Side-chain replacements in a nanobody against holo-[acyl-carrier-protein] synthase

The target was holo-[acyl-carrier-protein] synthase from Pseudomonadota: MIVGTGIDIVEIGRIESSLNRHGARFAEKILAESELEELRLCSERIQNHFIAKRFAAKEAAAKALGSGFSGGITMRQIVVVHIESGKPELKFSGAAAELCAKLNIINSHLSISDERSYAVASVILESK

The starting nanobody, numbered sequentially along its chain, was: QVQLVESGGGLVQVGGSLRLSCVVSGSLSDSDVIGWYRQAPGKRREMVADILGDGLPYYAGSVKGRFTISRDNAKKTSYLQMNNVKPEDTGVYYCRLYSSYFYWGQGTQVTVSS

Folding the sequences together gives this model.
């Protein structure tokens, strides 16, 4: 049963501006430790796209949960991981995981796409 | 599904040249980034170069001026031209497709001998 959907589109230039203004603190607010390790493997220019894709994915997930980033839910608690096939998936921790349990969420589905100037992500959440 | 197959590795003498290829099977978008990484024995994997869909390259400082990355979108292939190789260039070279999906190839060994 589908219990939530979310979509978000992010202008990559806005991510670049935020990185220039706030530096590493901006990325650390968005990315979990595992994602920060992946960011380190990216060239400097690719980092904007990497962060934008993660930002869009986490915003879309928060919309699908219906919570946004309220009640102790942060972007670092909504982690993008990749399974063996290379496909991106979501993993929840902390307050975000607690909300998933409360909503009986058993599956999440993530799709991410980007172009030169934009990243977009879509999330579907399923319950029992 | 997408697969990445690296080739062209082998033994090369110091100061010599070698050309690596990475063939992408499956979908390759103009917005996808192709990267080359390497891992020396006992060290962490590090970025060597990457290239945008429009052909704009980026290089790690350690290889800038010696290596050239290119891509042929019609052939879904990236090339890494390694010139004036040094002993520290020894390692396994990996291709990576940076898109919505993360893929690594199995790698190709480059060994620089004196």
């Amino acid at each position: 049963m589908i219990v939530g959907t979310g979509i978000d589109i992010v202008e990559i230039g806005r991510i670049e501006s935020s990185l220039n203004r706030h530096g590493a603190r901006f990325a650390e607010k968005i990315l979990a430790e595992s994602e920060l390790e992946e960011l380190r493997l990216c060239s400097e220019r690719i980092q904007n796209h990497f962060i934008a894709k993660r930002f869009a994915a986490k915003e879309a997930a928060a919309k699908a949960l219906g919570s946004g980033f309220s009640g102790g839910i942060t972007m670092r608690q909504i982690v993008v991981v990749h399974i063996e096939s290379g496909k991106p998936e979501l993993k929840f921790s902390g307050a975000a995981a607690e909300l998933c349990a409360k909503l009986n969420i058993i599956n999440s589905h993530l799709s991410i796409s980007d172009e030169r100037s934009y990243a977009v992500a879509s999330v579907i959440l399923e319950s029992k | 599904q997408v697969q990445l197959v690296e080739s062209g590795g082998g033994l090369v003498q110091v100061g010599g040249s070698l050309r690596l290829s990475c063939v992408v099977s499956g979908s390759l978008s103009d917005s996808d980034v192709i990267g080359w990484y390497r891992q020396a024995p006992g060290k962490r994997r590090e970025m060597v170069a990457d290239i945008l869909g429009d052909g704009l390259p980026y290089y790690a400082g350690s290889v800038k001026g010696r290596f050239t990355i290119s891509r042929d979108n019609a052939k879904k292939t990236s090339y890494l031209q390694m010139n004036n190789v040094k002993p520290e260039d020894t390692g396994v070279y990996y291709c990576r497709l940076y898109s919505s999906y993360f893929y690594w190839g199995q790698g190709t060994q480059v060994t620089v001998s004196s």

All structures and binding effects here were computed rather than measured, so they may be mistaken.

Round 1 replaced Asp50 in the binder's CDR2 with Leu, and predicted binding was greatly reduced against the starting design, the initial parent. Asp50 had hydrogen-bonded to target Ser43, held target Arg45 through a salt bridge and a backbone hydrogen bond, and rested against Ile46. With Leu, no reliable complex emerged. A hydrocarbon side chain can neither accept a hydrogen bond nor balance an arginine's charge, which probably explains the loss.

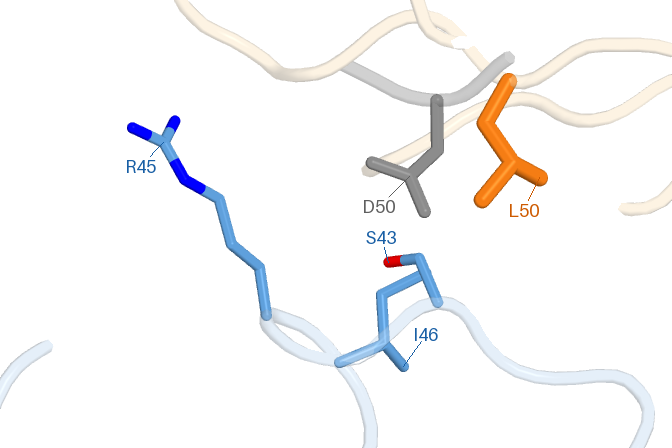
Asp50→Leu beside target Ser43, Arg45 and Ile46, with the old side chain gray, the new one orange and target residues blue. Each close-up shows one of several predicted models, with close polar atoms joined by dashes; only those that persist from model to model count as bonds in the text.

Round 2 combined Ser31→Asp in CDR1 with Ser100→Asp in CDR3 and scored above the parent. The contacts did not explain this. Asp31 sat near target Glu115 and Asp100 near target Asp114, both pairings of like charges. Ser100's hydrogen bond to the target's Ile112 backbone disappeared, as did binder Ser99's to Lys53, although the binder's own Arg45 gained a backbone hydrogen bond to target Arg40. Both replacements entered the new parent, with neither creditable alone.

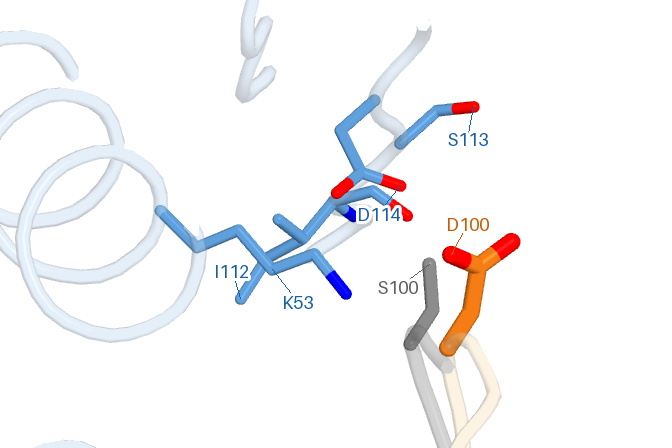
Ser100→Asp with target Lys53, Ile112, Ser113 and Asp114.

With Leu52→Thr in CDR2 and Asp100→Phe in round 3, computed binding went down sharply. Leu52 had lain against target Arg45, and Asp100 near Asp114, but the variant could not be placed with confidence. A bulky ring at 100 may have crowded the target's strand, though the threonine could also have been responsible.

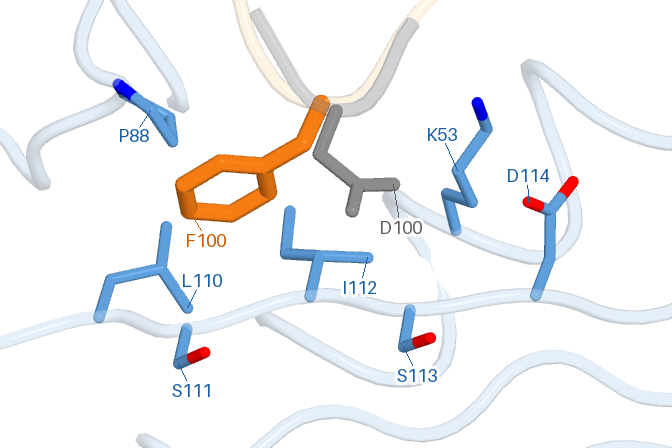
Asp100→Phe with target Lys53, Pro88 and the stretch from Leu110 to Asp114.

Round 4 paired Asp50→Asn with Leu56→Ser, both in CDR2, and ranked far worse than the parent. Both original residues had bonded to target Arg45, Leu56 through a backbone hydrogen bond, and the variant had no dependable binding mode. Asn keeps roughly the shape of Asp but lacks its charge, making the forfeited salt bridge a plausible cause.

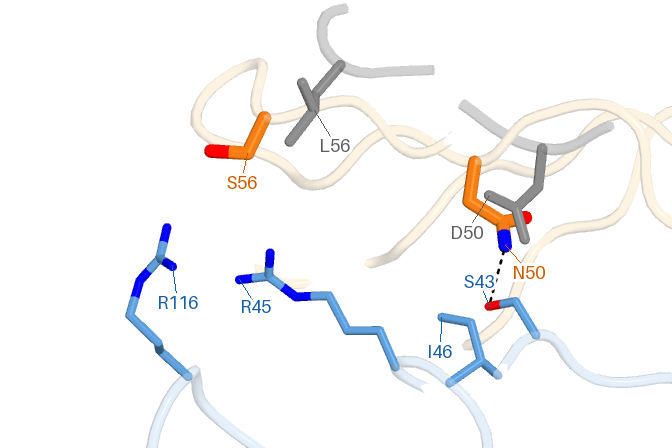
Asp50→Asn and Leu56→Ser with target Ser43, Arg45, Ile46 and Arg116.

In round 5, Val33→Thr in CDR1 accompanied Asp50→Asn, and the design scored far below the parent. Val33 had only grazed target Ile46, whereas Asp50 had bonded to Ser43 and Arg45. Again the complex was uncertain. Since this round and the previous one shared Asn50, suspicion fell on the missing charge, although Asn50 was not tested alone.

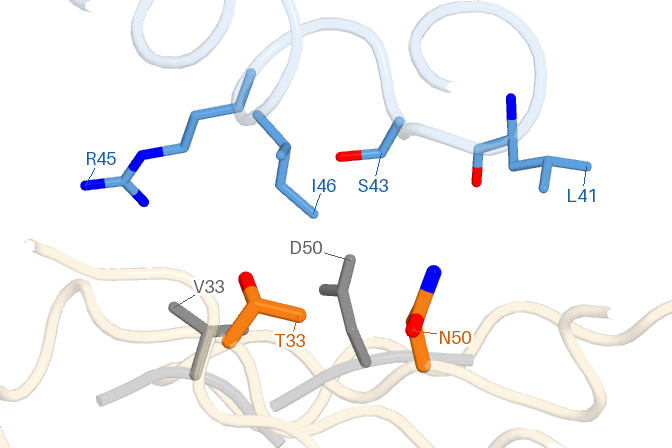
Val33→Thr and Asp50→Asn with target Leu41, Ser43, Arg45 and Ile46.

Predicted binding was reduced in round 6, which made Tyr58→Lys in CDR2 and the reversion Asp100→Ser. Tyr58 had covered target Ser43 and Arg45, while Lys kept only the Arg45 contact and put a positive side chain beside it. Ser100 recovered its hydrogen bond to the target's Ile112 backbone, and binder Ser99 its bond to Lys53, but the bond to target Arg40 was lost. Either replacement could have caused the decline, and the restored bonds did not offset it.

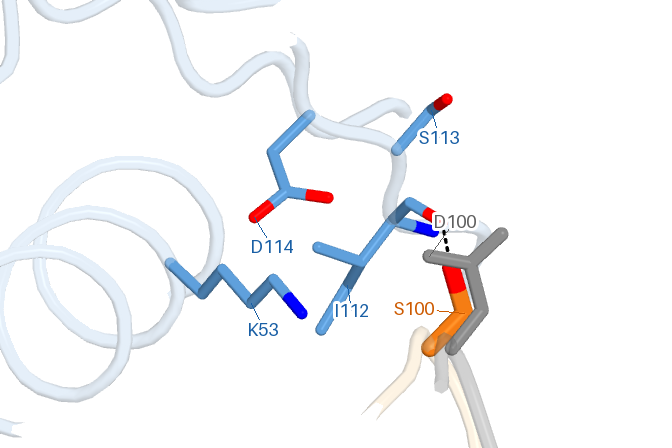
Asp100→Ser with target Lys53, Ile112, Ser113 and Asp114.

Round 7 tried Asp100→Gly alone, and computed binding fell steeply. Removing the like charge beside target Asp114 might have seemed helpful, yet no convincing complex formed. Both Ser and Asp had supported one, so glycine may have left CDR3 too flexible, something the contacts could not confirm.

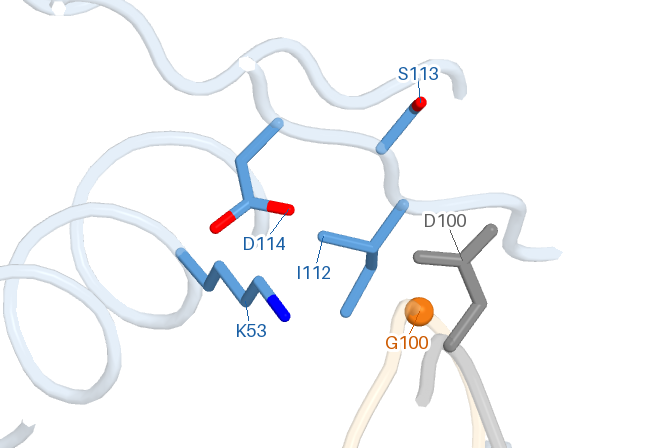
Asp100→Gly with target Lys53, Ile112, Ser113 and Asp114.

Tyr101→Leu in CDR3, in round 8, left predicted binding about unchanged. Tyr101 had lain across target Gly86, Lys87 and Pro88, but the binder shifted and Leu merely brushed Glu38 and Leu41. Binder Tyr103 gained a hydrogen bond to the target's His82 backbone and contacts with Ile83 and Glu84. These apparently compensated for losing binder Tyr37's hydrogen bond to Leu41 and binder Arg96's salt bridge to Glu38. The parent was kept.

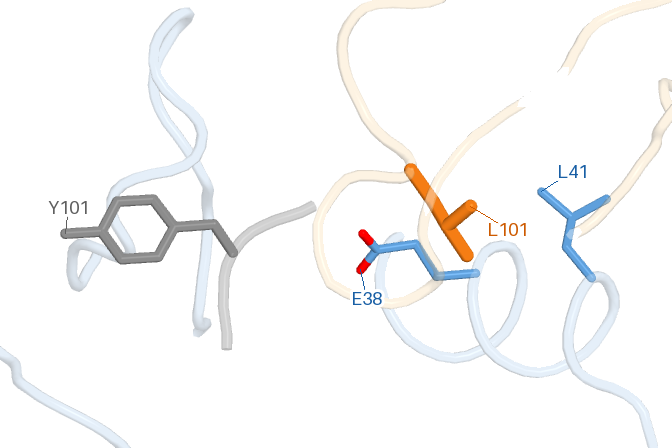
Tyr101→Leu with target Glu38 and Leu41, the old binder laid onto the new pose.

Round 9 introduced Asp100→Ile and Tyr101→Gly together and ranked far worse. No trustworthy arrangement was found. The pair put a branched hydrophobic residue near target Asp114 and stripped the ring from the Gly86 to Pro88 surface, and either might have been enough.

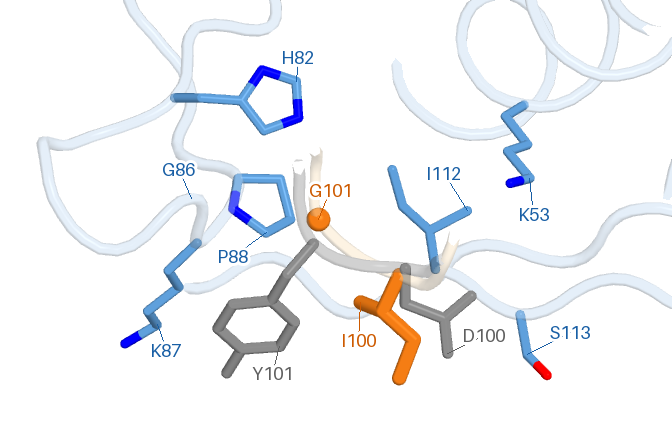
Asp100→Ile and Tyr101→Gly with target Lys53, His82, Gly86, Lys87, Pro88, Ile112 and Ser113.

Tyr101→Gly by itself, in round 10, scored far below the parent. It too gave no reliable complex, so Ile100 was not needed for that result. Given that Leu had been tolerated in a shifted pose, position 101 seemed to need some bulk or backbone restraint, though not necessarily a ring on target Pro88.

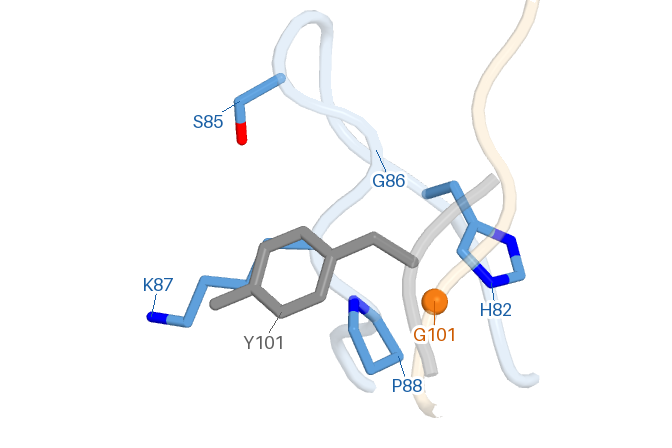
Tyr101→Gly with target His82 and Ser85 through Pro88.

In round 11, Leu52→Gly improved predicted binding. Leu52 had pressed against target Arg45, which Gly hardly reached, but nearby binder Asp54 now formed a salt bridge with that arginine. Removing the leucine may have given the loop room to settle around Arg45. This design became the parent.

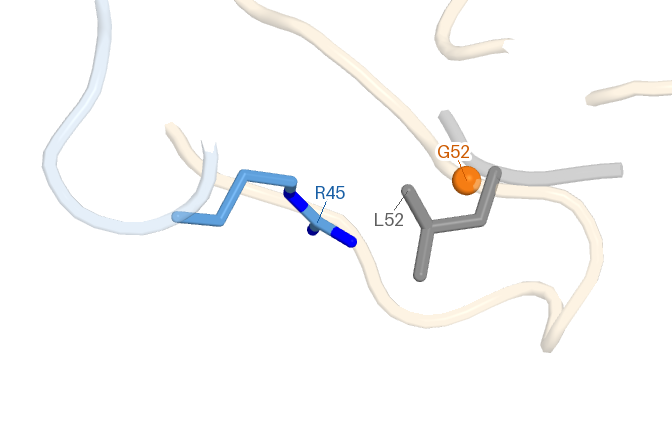
Leu52→Gly beside target Arg45.

Round 12 made Phe102→Ser in CDR3 and ranked about level with the parent. Phe102 had contacted target Glu38, Phe50 and His82 and shared a backbone hydrogen bond with Gly86, while Ser only skimmed Gly86. Binder Asp50 gained packing against target Arg45, and binder Arg96 a hydrogen bond to the Leu41 backbone, perhaps balancing the loss. The replacement was not carried forward.

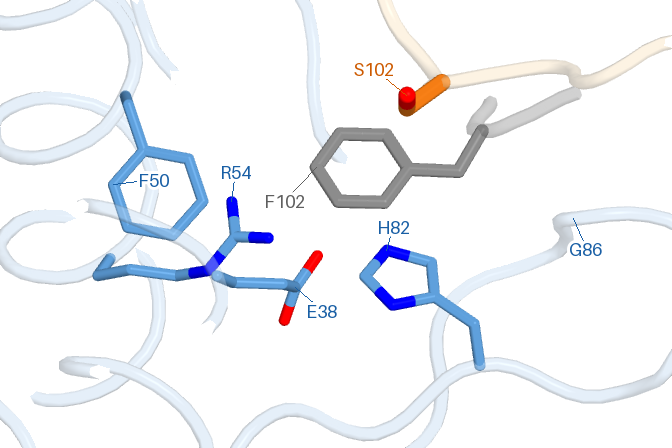
Phe102→Ser with target Glu38, Phe50, Arg54, His82 and Gly86.

Computed binding went far down in round 13, with Asp50→His and Asp54→Glu. Both aspartates had formed salt bridges with target Arg45, and the variant had no credible pose. Glu retains the charge on a longer arm, whereas His is bulkier and not acidic, so position 50 was the likelier cause, though it was not isolated.

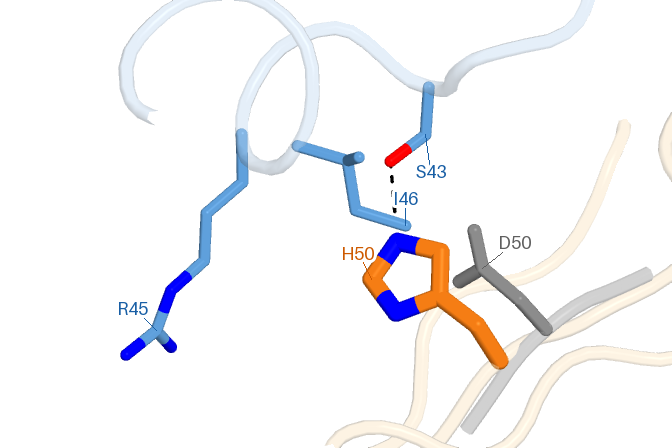
Asp50→His with target Ser43, Arg45 and Ile46.

Round 14 tested Leu56→Met, and predicted binding was essentially unchanged. The backbone hydrogen bond to target Arg45 survived. Binder Asp54's salt bridge disappeared without evident cost, suggesting that this bridge was not the whole reason for the gain from Gly52. The parent kept Leu56.

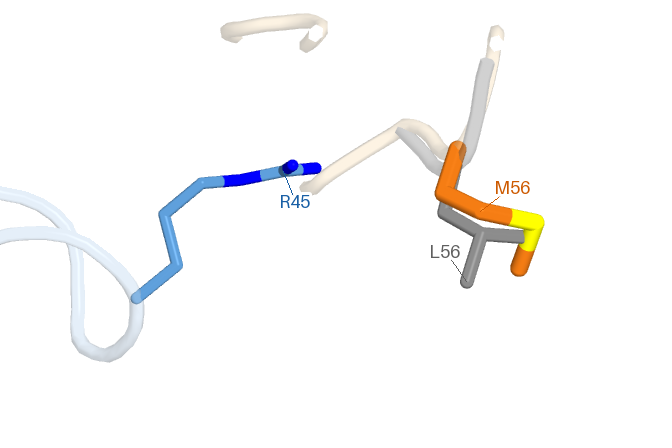
Leu56→Met beside target Arg45.

With Asp54→Trp in CDR2, round 15 scored far below the parent. The salt bridge to target Arg45 gave way to packing against target Arg116. Because the bridge had just proved dispensable, the large indole more likely disturbed how the loop sat on the target.

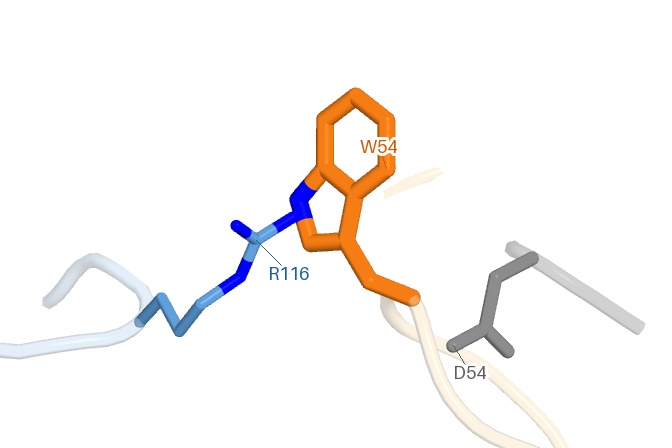
Asp54→Trp with target Arg116, the old binder laid onto the new pose.

Round 16 made Tyr98→Trp in CDR3, and computed binding went up. Tyr98 had hydrogen-bonded to the target's Leu41 backbone and touched Ile46. Trp spread over Leu41, Cys42, Ile46 and Phe50, and fuller coverage of this hydrophobic patch apparently outweighed losing the hydrogen bonds to Leu41 from both Tyr98 and binder Tyr37. Trp98 joined the parent.

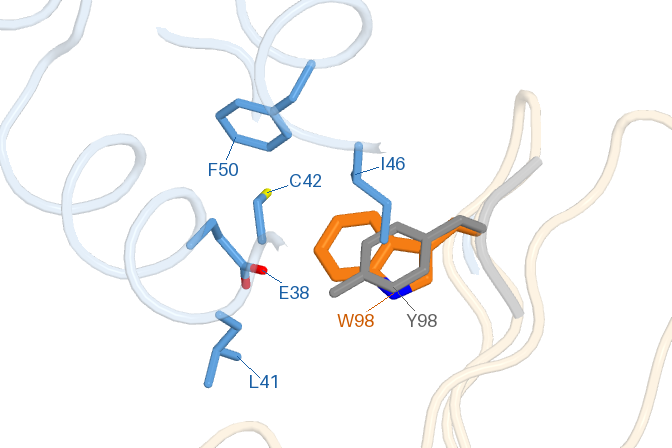
Tyr98→Trp with target Glu38, Leu41, Cys42, Ile46 and Phe50.

Leu56→Arg, in round 17, ranked about the same as the parent and was not kept. The backbone hydrogen bond to target Arg45 persisted even with a positive side chain at 56. As with Met, this suggested that the position contributed mainly through its main chain.

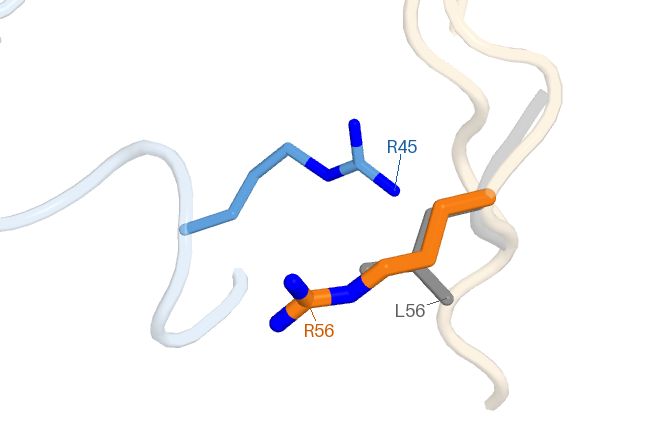
Leu56→Arg beside target Arg45.

Round 18 returned to Phe102→Ser, now alongside Trp98, and predicted binding was improved. Ser gave up target Phe50 but this time kept the His82 contact and the backbone hydrogen bond with Gly86. Binder Met47 took up contact with target Leu41 as Trp98 left it. The parent differed from that of round 12 only at position 98, so Trp98's coverage of Phe50 may have made the ring at 102 redundant. Ser102 was retained.

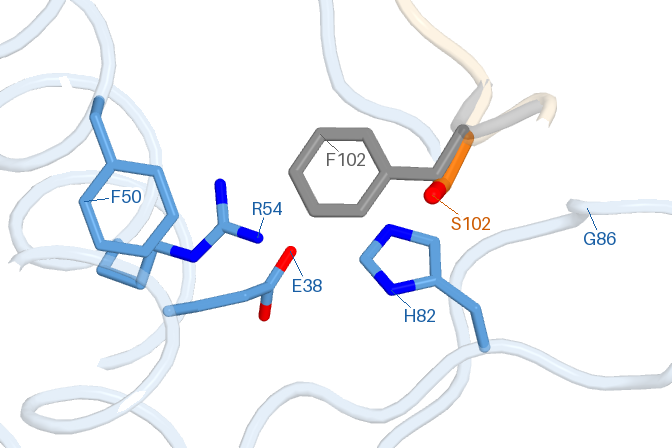
Phe102→Ser with target Glu38, Phe50, Arg54, His82 and Gly86.

The best design carried Ser31→Asp, Leu52→Gly, Tyr98→Trp, Ser100→Asp and Phe102→Ser. It ranked far better than the start and had a confidently predicted interface.

Its sequence was: QVQLVESGGGLVQVGGSLRLSCVVSGSLSDDDVIGWYRQAPGKRREMVADIGGDGLPYYAGSVKGRFTISRDNAKKTSYLQMNNVKPEDTGVYYCRLWSDYSYWGQGTQVTVSS

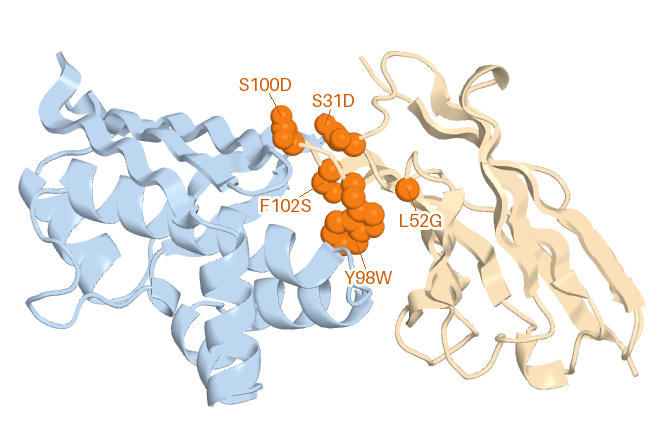
The final complex, with the target pale blue, the binder pale orange and side chains differing from the start as orange spheres.

The predictions favored a binder that gripped the target's Ser43 and Arg45 loop with CDR2. Asp50 appeared central, since every design lacking it ranked far worse. Around it, Gly was preferred to Leu at 52, Asp far outdid Trp at 54, and Tyr58 supplied packing, while 56 accepted Leu, Met or Arg. Binder Arg44 and Arg96 formed salt bridges with target Glu37 and Glu38, but neither was varied.

In CDR3, the predictions favored a large aromatic at 98 over target Cys42, Ile46 and Phe50 and, once Trp was there, a small Ser at 102 that kept the backbone bond to Gly86. Tyr101 covered target Gly86 to Pro88, with Leu tolerated in a shifted pose. Position 100 fared best with a small polar side chain, and Asp was accommodated there and at 31 despite nearby target acids. The choices to avoid were losing the acid at 50, Trp at 54, Gly at 100 or 101 and, less certainly because they came only in pairs, large hydrophobic residues at 100.